# A minibinder against an actinomycete monooxygenase, mutation by mutation

We start with a helical minibinder of 86 residues, which lays its first and third helices against an antibiotic biosynthesis monooxygenase from Actinomycetes.

Here is the target: MSSGPTAHASVLRHKAVPGRRDQLIEAWRRNMPEAVTDNDGHVAYVLCASFADPDELLIFQHYRSAADAQRFLGNPAYLKYLEESRDLLAGPPEVEPVEPLWSKGPVQDTVGPLNP

And here is the starting design: SDERKKEGIRDLNVIFEILIEVSKKLVKKLMGAHPKKVRKIEKELNAVEKDFNRRLKNIKAKEYKKFKQIYSDIQVLLMDLLKLIP

Co-folded model of the target and the binder:
């Protein structure tokens, strides 16, 4: 049985110190959007605020390859976000590695191959 | 399934090794300026690495949660080191 794409995707759970989730979101917004947007190694990145837990953020993140994940973990913007978020987190970030089985990608397909 | 969990663990190992490498470089860089704090973090980093590497030698699906915890622990240690950069 062939497996799906190589599993370089995860669901991350970040639990903020009570009352600090907005500050955690702001640390993300200061550092991450341009780095992620400009990174061809990110197939997908979704940042979500939990409705059920006002202190929790959920992230789905999918890298194109292991090498691309390695390169991004050294990205200065990512490291700056980690530095700024450390005091905003109530405990260890949780990771669940996942295998993506299907996703919709409407905007990316319209832009990418316009210049053969 | 047990094989899917082992695949997840192998995927975590790739990222774990990178996090260890970055953390060790920071320990070396920051030791002079913050020796007490960095030495404490270094001790914890070495323990996390040793535990992870021991378990990686014979991957057991029942330890899936432990591998995820160790991955989370290294991320915390890296964040603690980054806070020491001026």

Every structure and every effect on binding is computed rather than measured.

From helix 1, the binder's Leu12 rests on the target's Val95 and Pro97, while its Ile15 and Ile18 meet target Leu73. Helix 3 runs from the target strand around Glu96 to the target helix bearing Leu82 and Arg86, with salt bridges at both ends.

## Round 1: M79W

Applied to this binder, M79W is predicted to be detrimental to binding. Met79, on helix 3, nestles against the target's Leu82, Arg86 and Leu89, and with tryptophan no reliable pose emerges. A rigid double ring may not fit where a flexible chain does.

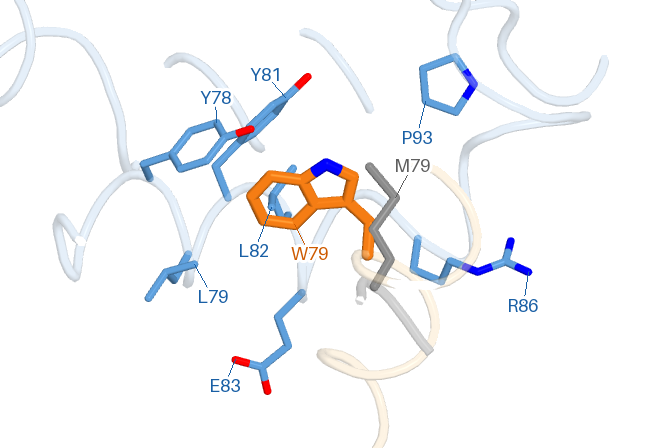
M79W is overlaid on the earlier pose, with the old side chain gray, the new one orange, and target residues including Leu82 and Arg86 blue. Only one of the repeated predictions is pictured each time, with dashes for its possible hydrogen bonds; the text counts only contacts that most of the models share.

## Round 2: D11I

For D11I, the affinity forecast is a decline from the starting design. Asp11, on helix 1, only grazes the target's Ala7 and His8. The mutant cannot be placed with confidence, so contacts leave the loss unexplained.

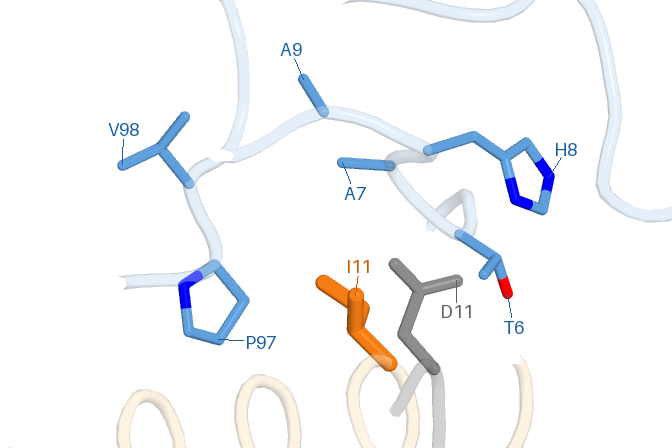
D11I is shown near target Ala7, His8 and Ala9.

## Round 3: Q69M and Y71M

Carrying Q69M and Y71M, the design is probably a much weaker binder. On helix 3, Gln69 brushes target Pro92 and Tyr71 leans on target Val95. Losing the ring may be the greater cost, but the new pose is uncertain and neither mutation is tested alone.

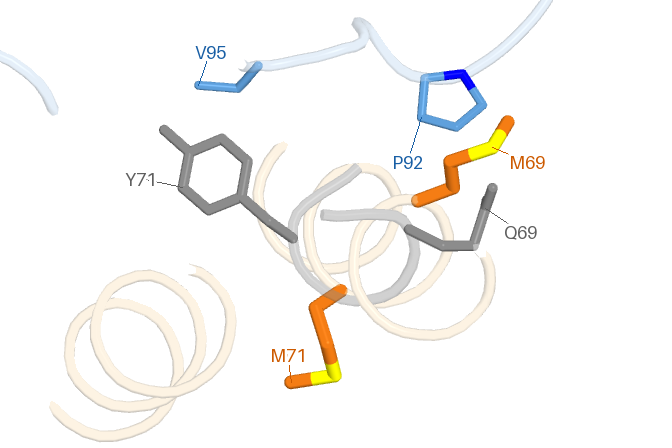
Q69M and Y71M appear with target Pro92 and Val95.

## Round 4: K83N and I85M

The K83N and I85M substitutions sharply reduce predicted affinity. The binder's Lys83 lies along target Glu83 and Arg86 and pairs with Asp87, while its Ile85, just past helix 3, hardly reaches Glu83. We get no dependable pose, though giving up the salt bridge plausibly contributes.

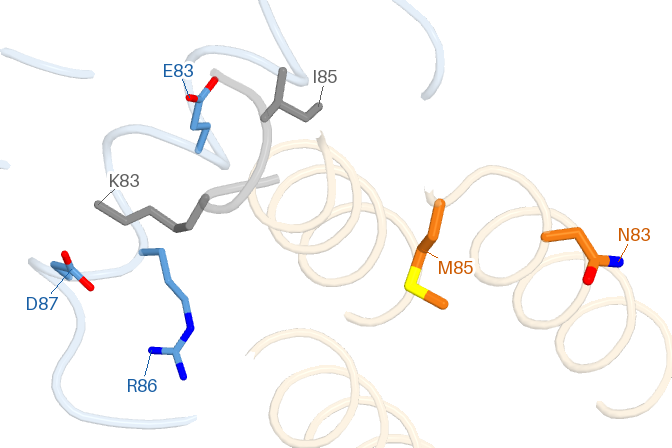
K83N and I85M are overlaid on the earlier pose beside target Glu83, Arg86 and Asp87.

## Round 5: D80Q

In this binder, D80Q is predicted to harm binding. Asp80, on helix 3, forms a salt bridge with target Arg86. The mutant's placement is unsure, but neutral glutamine presumably cannot replace that attraction. We stay with the starting design.

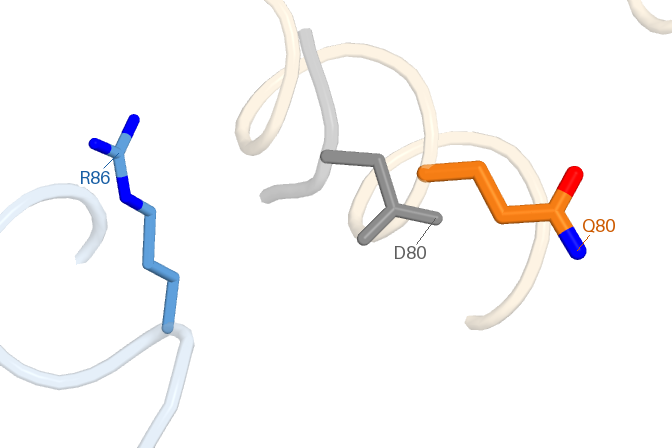
D80Q is shown with target Arg86.

## Round 6: D11F

The computed verdict on D11F is a large improvement in affinity. Where aspartate made glancing contact, phenylalanine settles against the target's Ala7, His8, Ala9, Tyr63 and Ala69. Binder Val14 also gains contact with target Ala66 and Gln70, including a backbone hydrogen bond to the latter.

Remember that isoleucine did worse here, so the ring's reach and flat shape probably matter beyond hydrophobicity alone. We carry D11F forward.

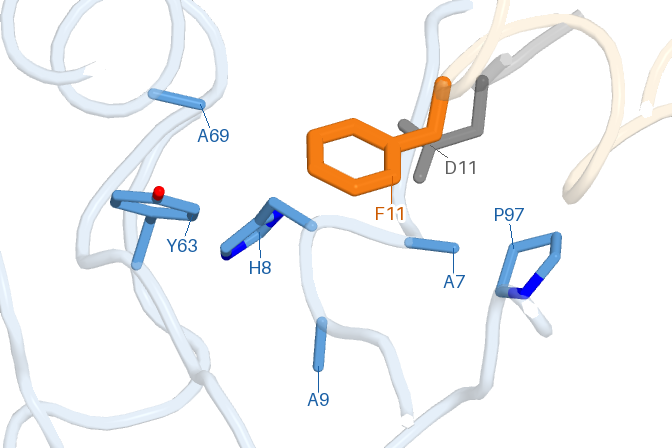
D11F appears among target Ala7, His8, Ala9, Tyr63 and Ala69.

## Round 7: D80Y

With D80Y, we expect a far weaker binder than the best design so far. Tyrosine gives up the bridge to target Arg86 and finds no lasting partner, and binder Ser72 loses its hydrogen bond to the backbone of target Pro93. Both replacements for Asp80 suggest that its charge helps hold helix 3 in place.

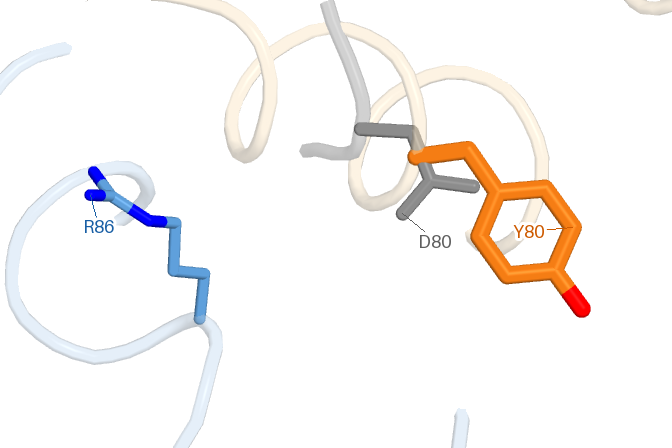
D80Y is shown with target Arg86.

## Round 8: L82N

The L82N substitution greatly lowers modelled affinity. The binder's Leu82, late in helix 3, sits against the target's Leu79, Leu82 and Glu83. Asparagine yields no trustworthy pose, and its polar amide likely suits those leucines poorly.

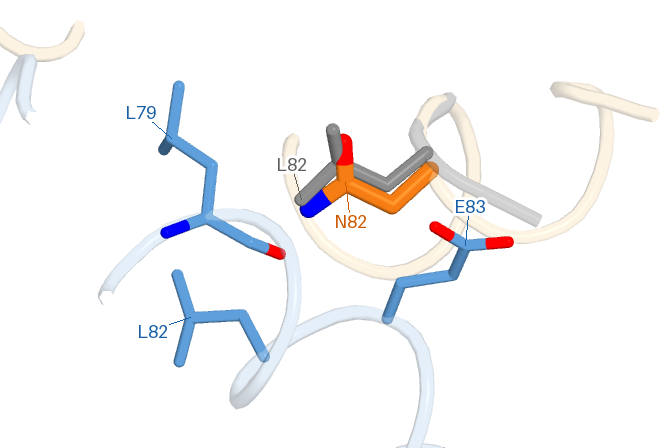
L82N is overlaid on the earlier pose beside target Leu79, Leu82 and Glu83.

## Round 9: E17A and M79L

Applied together, E17A and M79L are predicted to be highly detrimental to binding. Position 17, on helix 1, skims target Gln70 before and after. Met79, however, fits against target Leu82, Arg86, Leu89 and Pro93, whereas the shorter, branched leucine only brushes that region. That makes M79L the likelier cause, although helix 1 also loses contacts with Gln70.

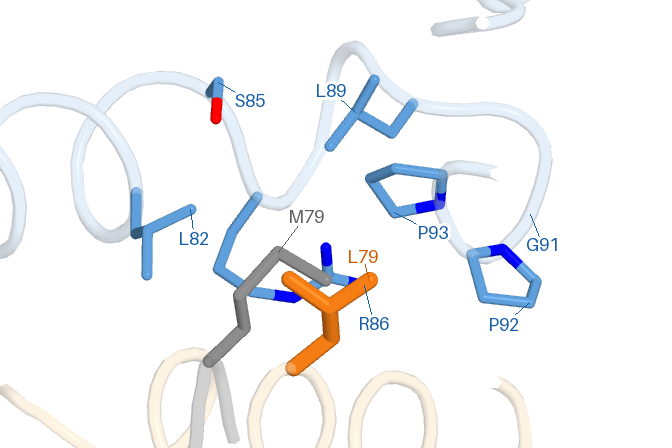
M79L appears with target Leu82, Arg86, Leu89 and Pro93.

## Round 10: R4M and F11V

For R4M with F11V, the affinity forecast is a steep decline. The binder gives up Arg4, which pairs with target Glu99, and the ring that reaches target Tyr63 and Ala69. Either loss could matter, and no clear pose remains to guide us.

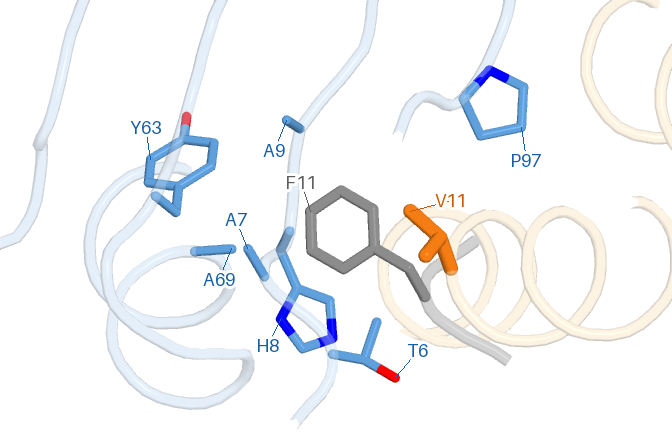
F11V is shown near target His8, Ala9, Tyr63 and Ala69.

## Round 11: Q75M

Carrying Q75M, the binder is predicted to be stronger than the best design so far. Gln75, on helix 3, hydrogen-bonds to target Tyr78 and touches Pro93. Methionine drops the bond, keeps Pro93 and adds target Leu82, while binder Tyr71 picks up target Glu94. Nonpolar packing seems worth more here than the hydrogen bond. We keep Q75M alongside D11F.

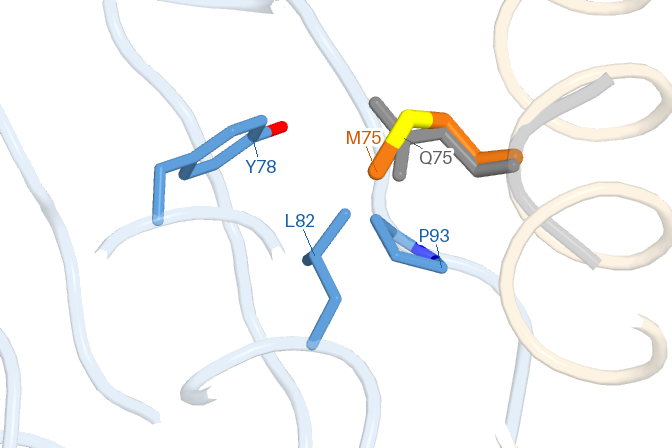
Q75M appears with target Tyr78, Leu82 and Pro93.

## Round 12: F11M and M79D

The F11M and M79D mutations cut predicted affinity severely, leaving no convincing pose. One removes the ring from target His8, Ala9 and Ala69. The other puts a charge where methionine met target Leu82 and Leu89. Both look costly, and we cannot divide the blame.

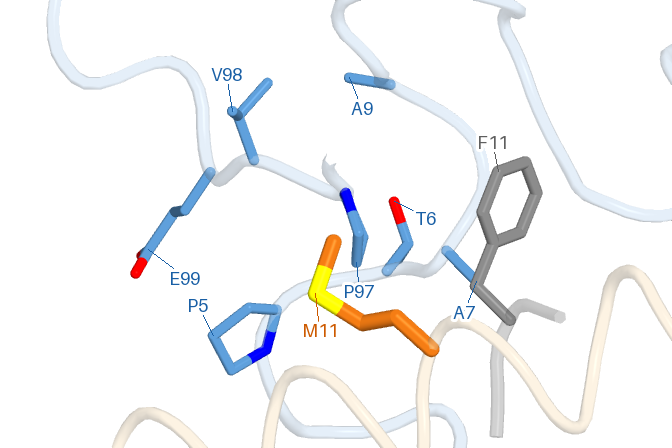
F11M is shown near target Ala7, Ala9 and Pro97.

## Round 13: E7R and L56R

In this design, E7R and L56R are predicted to benefit binding. Glu7, on helix 1, scarcely touches target Pro5 and Thr6, and in the starting design it lay near the like charge of target Glu99. Arg7 now forms a salt bridge with Glu99, although binder Lys68 loses packing against target Glu96.

Position 56, on helix 2, has no stable target contact either way, so the charge reversal is the likelier explanation, though it is never tested alone. Both mutations go forward.

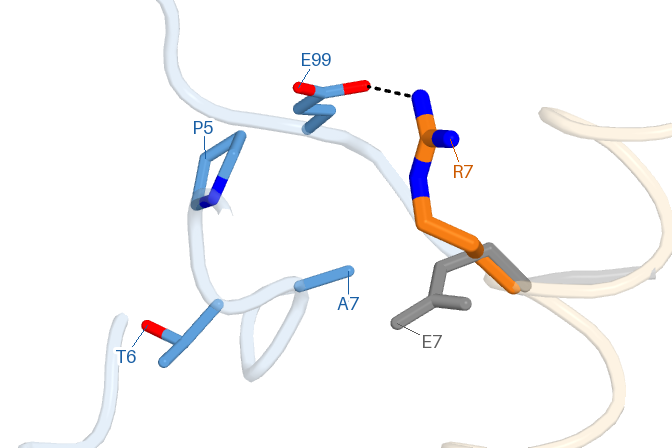
E7R appears with target Pro5, Thr6, Ala7 and Glu99.

## Round 14: L82H

The computed verdict on L82H is a large drop in affinity. Histidine still meets the target's Leu82 and Glu83 but exchanges Leu79 for Arg86, and the binder's Met75 and Met79 both lose hold of target Leu82. As with asparagine, a more polar side chain appears to unsettle this hydrophobic cluster.

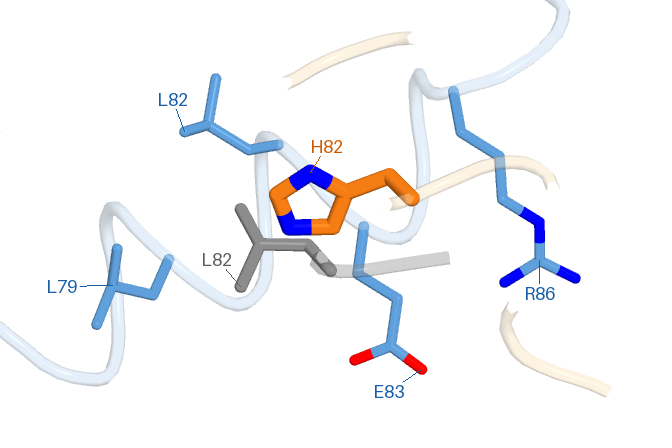
L82H is shown with target Leu79, Leu82, Glu83 and Arg86.

## Round 15: Y71D

With Y71D, the binder is expected to be much weaker. By now Tyr71 covers the target's Leu12, Pro93, Glu94 and Val95. Aspartate holds none of them, and binder Met75 slips off target Leu82. A short, charged group probably cannot stand in for a broad ring.

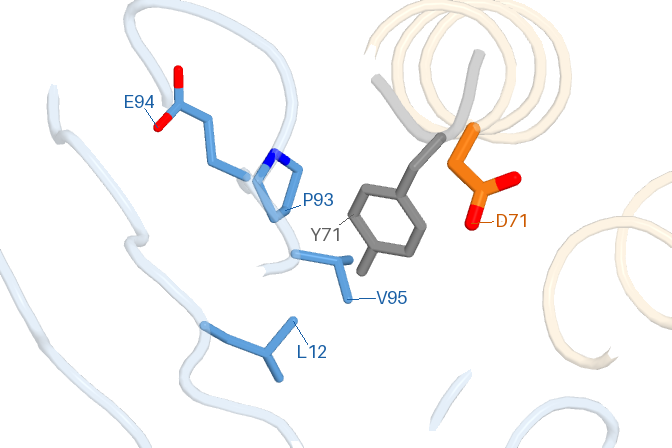
Y71D appears with target Leu12, Pro93, Glu94 and Val95.

## Round 16: K68Y and M79Y

The K68Y and M79Y substitutions strongly reduce predicted affinity. On helix 3, Tyr79 keeps methionine's partners and even adds a hydrogen bond to target Ser85. But Tyr68, while touching target Glu96 and Pro97, lacks lysine's salt bridge to Glu96. Binder Tyr64 also loses its hydrogen bond to Glu96, and binder Asp80 its bridge to target Arg86. Those polar losses may outweigh the gains.

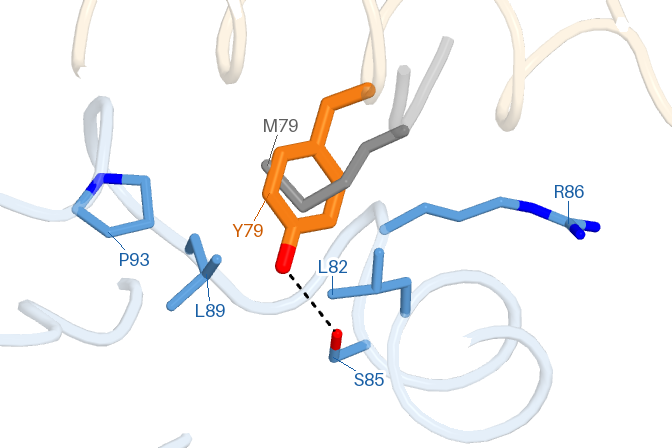
M79Y is shown with target Leu82, Ser85, Arg86, Leu89 and Pro93.

## D11F, Q75M, E7R and L56R together

The best design overall carries these four mutations. It has a confidently modelled interface and is predicted to bind far better than the start.

Here is its sequence: SDERKKRGIRFLNVIFEILIEVSKKLVKKLMGAHPKKVRKIEKELNAVEKDFNRRRKNIKAKEYKKFKQIYSDIMVLLMDLLKLIP

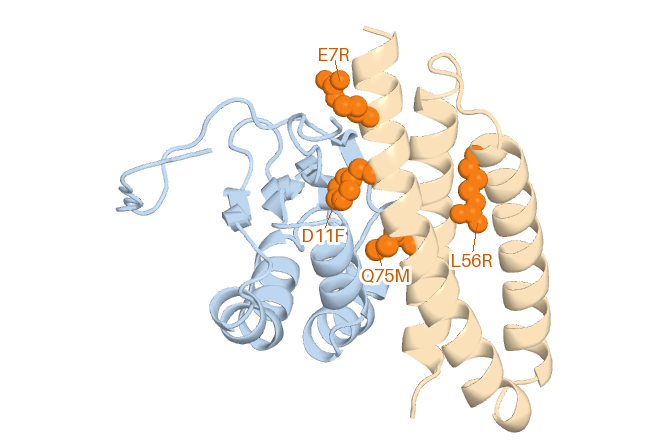
The whole complex shows the target in pale blue, the binder in pale orange, and side chains changed from the start as orange spheres.

So what does this target want? On the binder's first helix, the predictions favor phenylalanine at 11, reaching target Tyr63 and Ala69, and probably a positive charge at 7, facing target Glu99. Nonpolar side chains at 12, 14, 15 and 18 complete that face, though none is varied here.

On the third helix, they favor tyrosine at 71 over the target's strands, with methionines at 75 and 79 and leucine at 82 gathered around the target's own Leu82. At the edges, they favor aspartate at 80 opposite target Arg86 and, on less direct evidence, lysines at 68 and 83 opposite target Glu96 and Asp87.

They argue against isoleucine at 11, aspartate at 71, polar groups at 82 and removing the charge at 80. And they counsel caution at 79, where every variant lacking methionine fares worse, although only tryptophan is tried alone.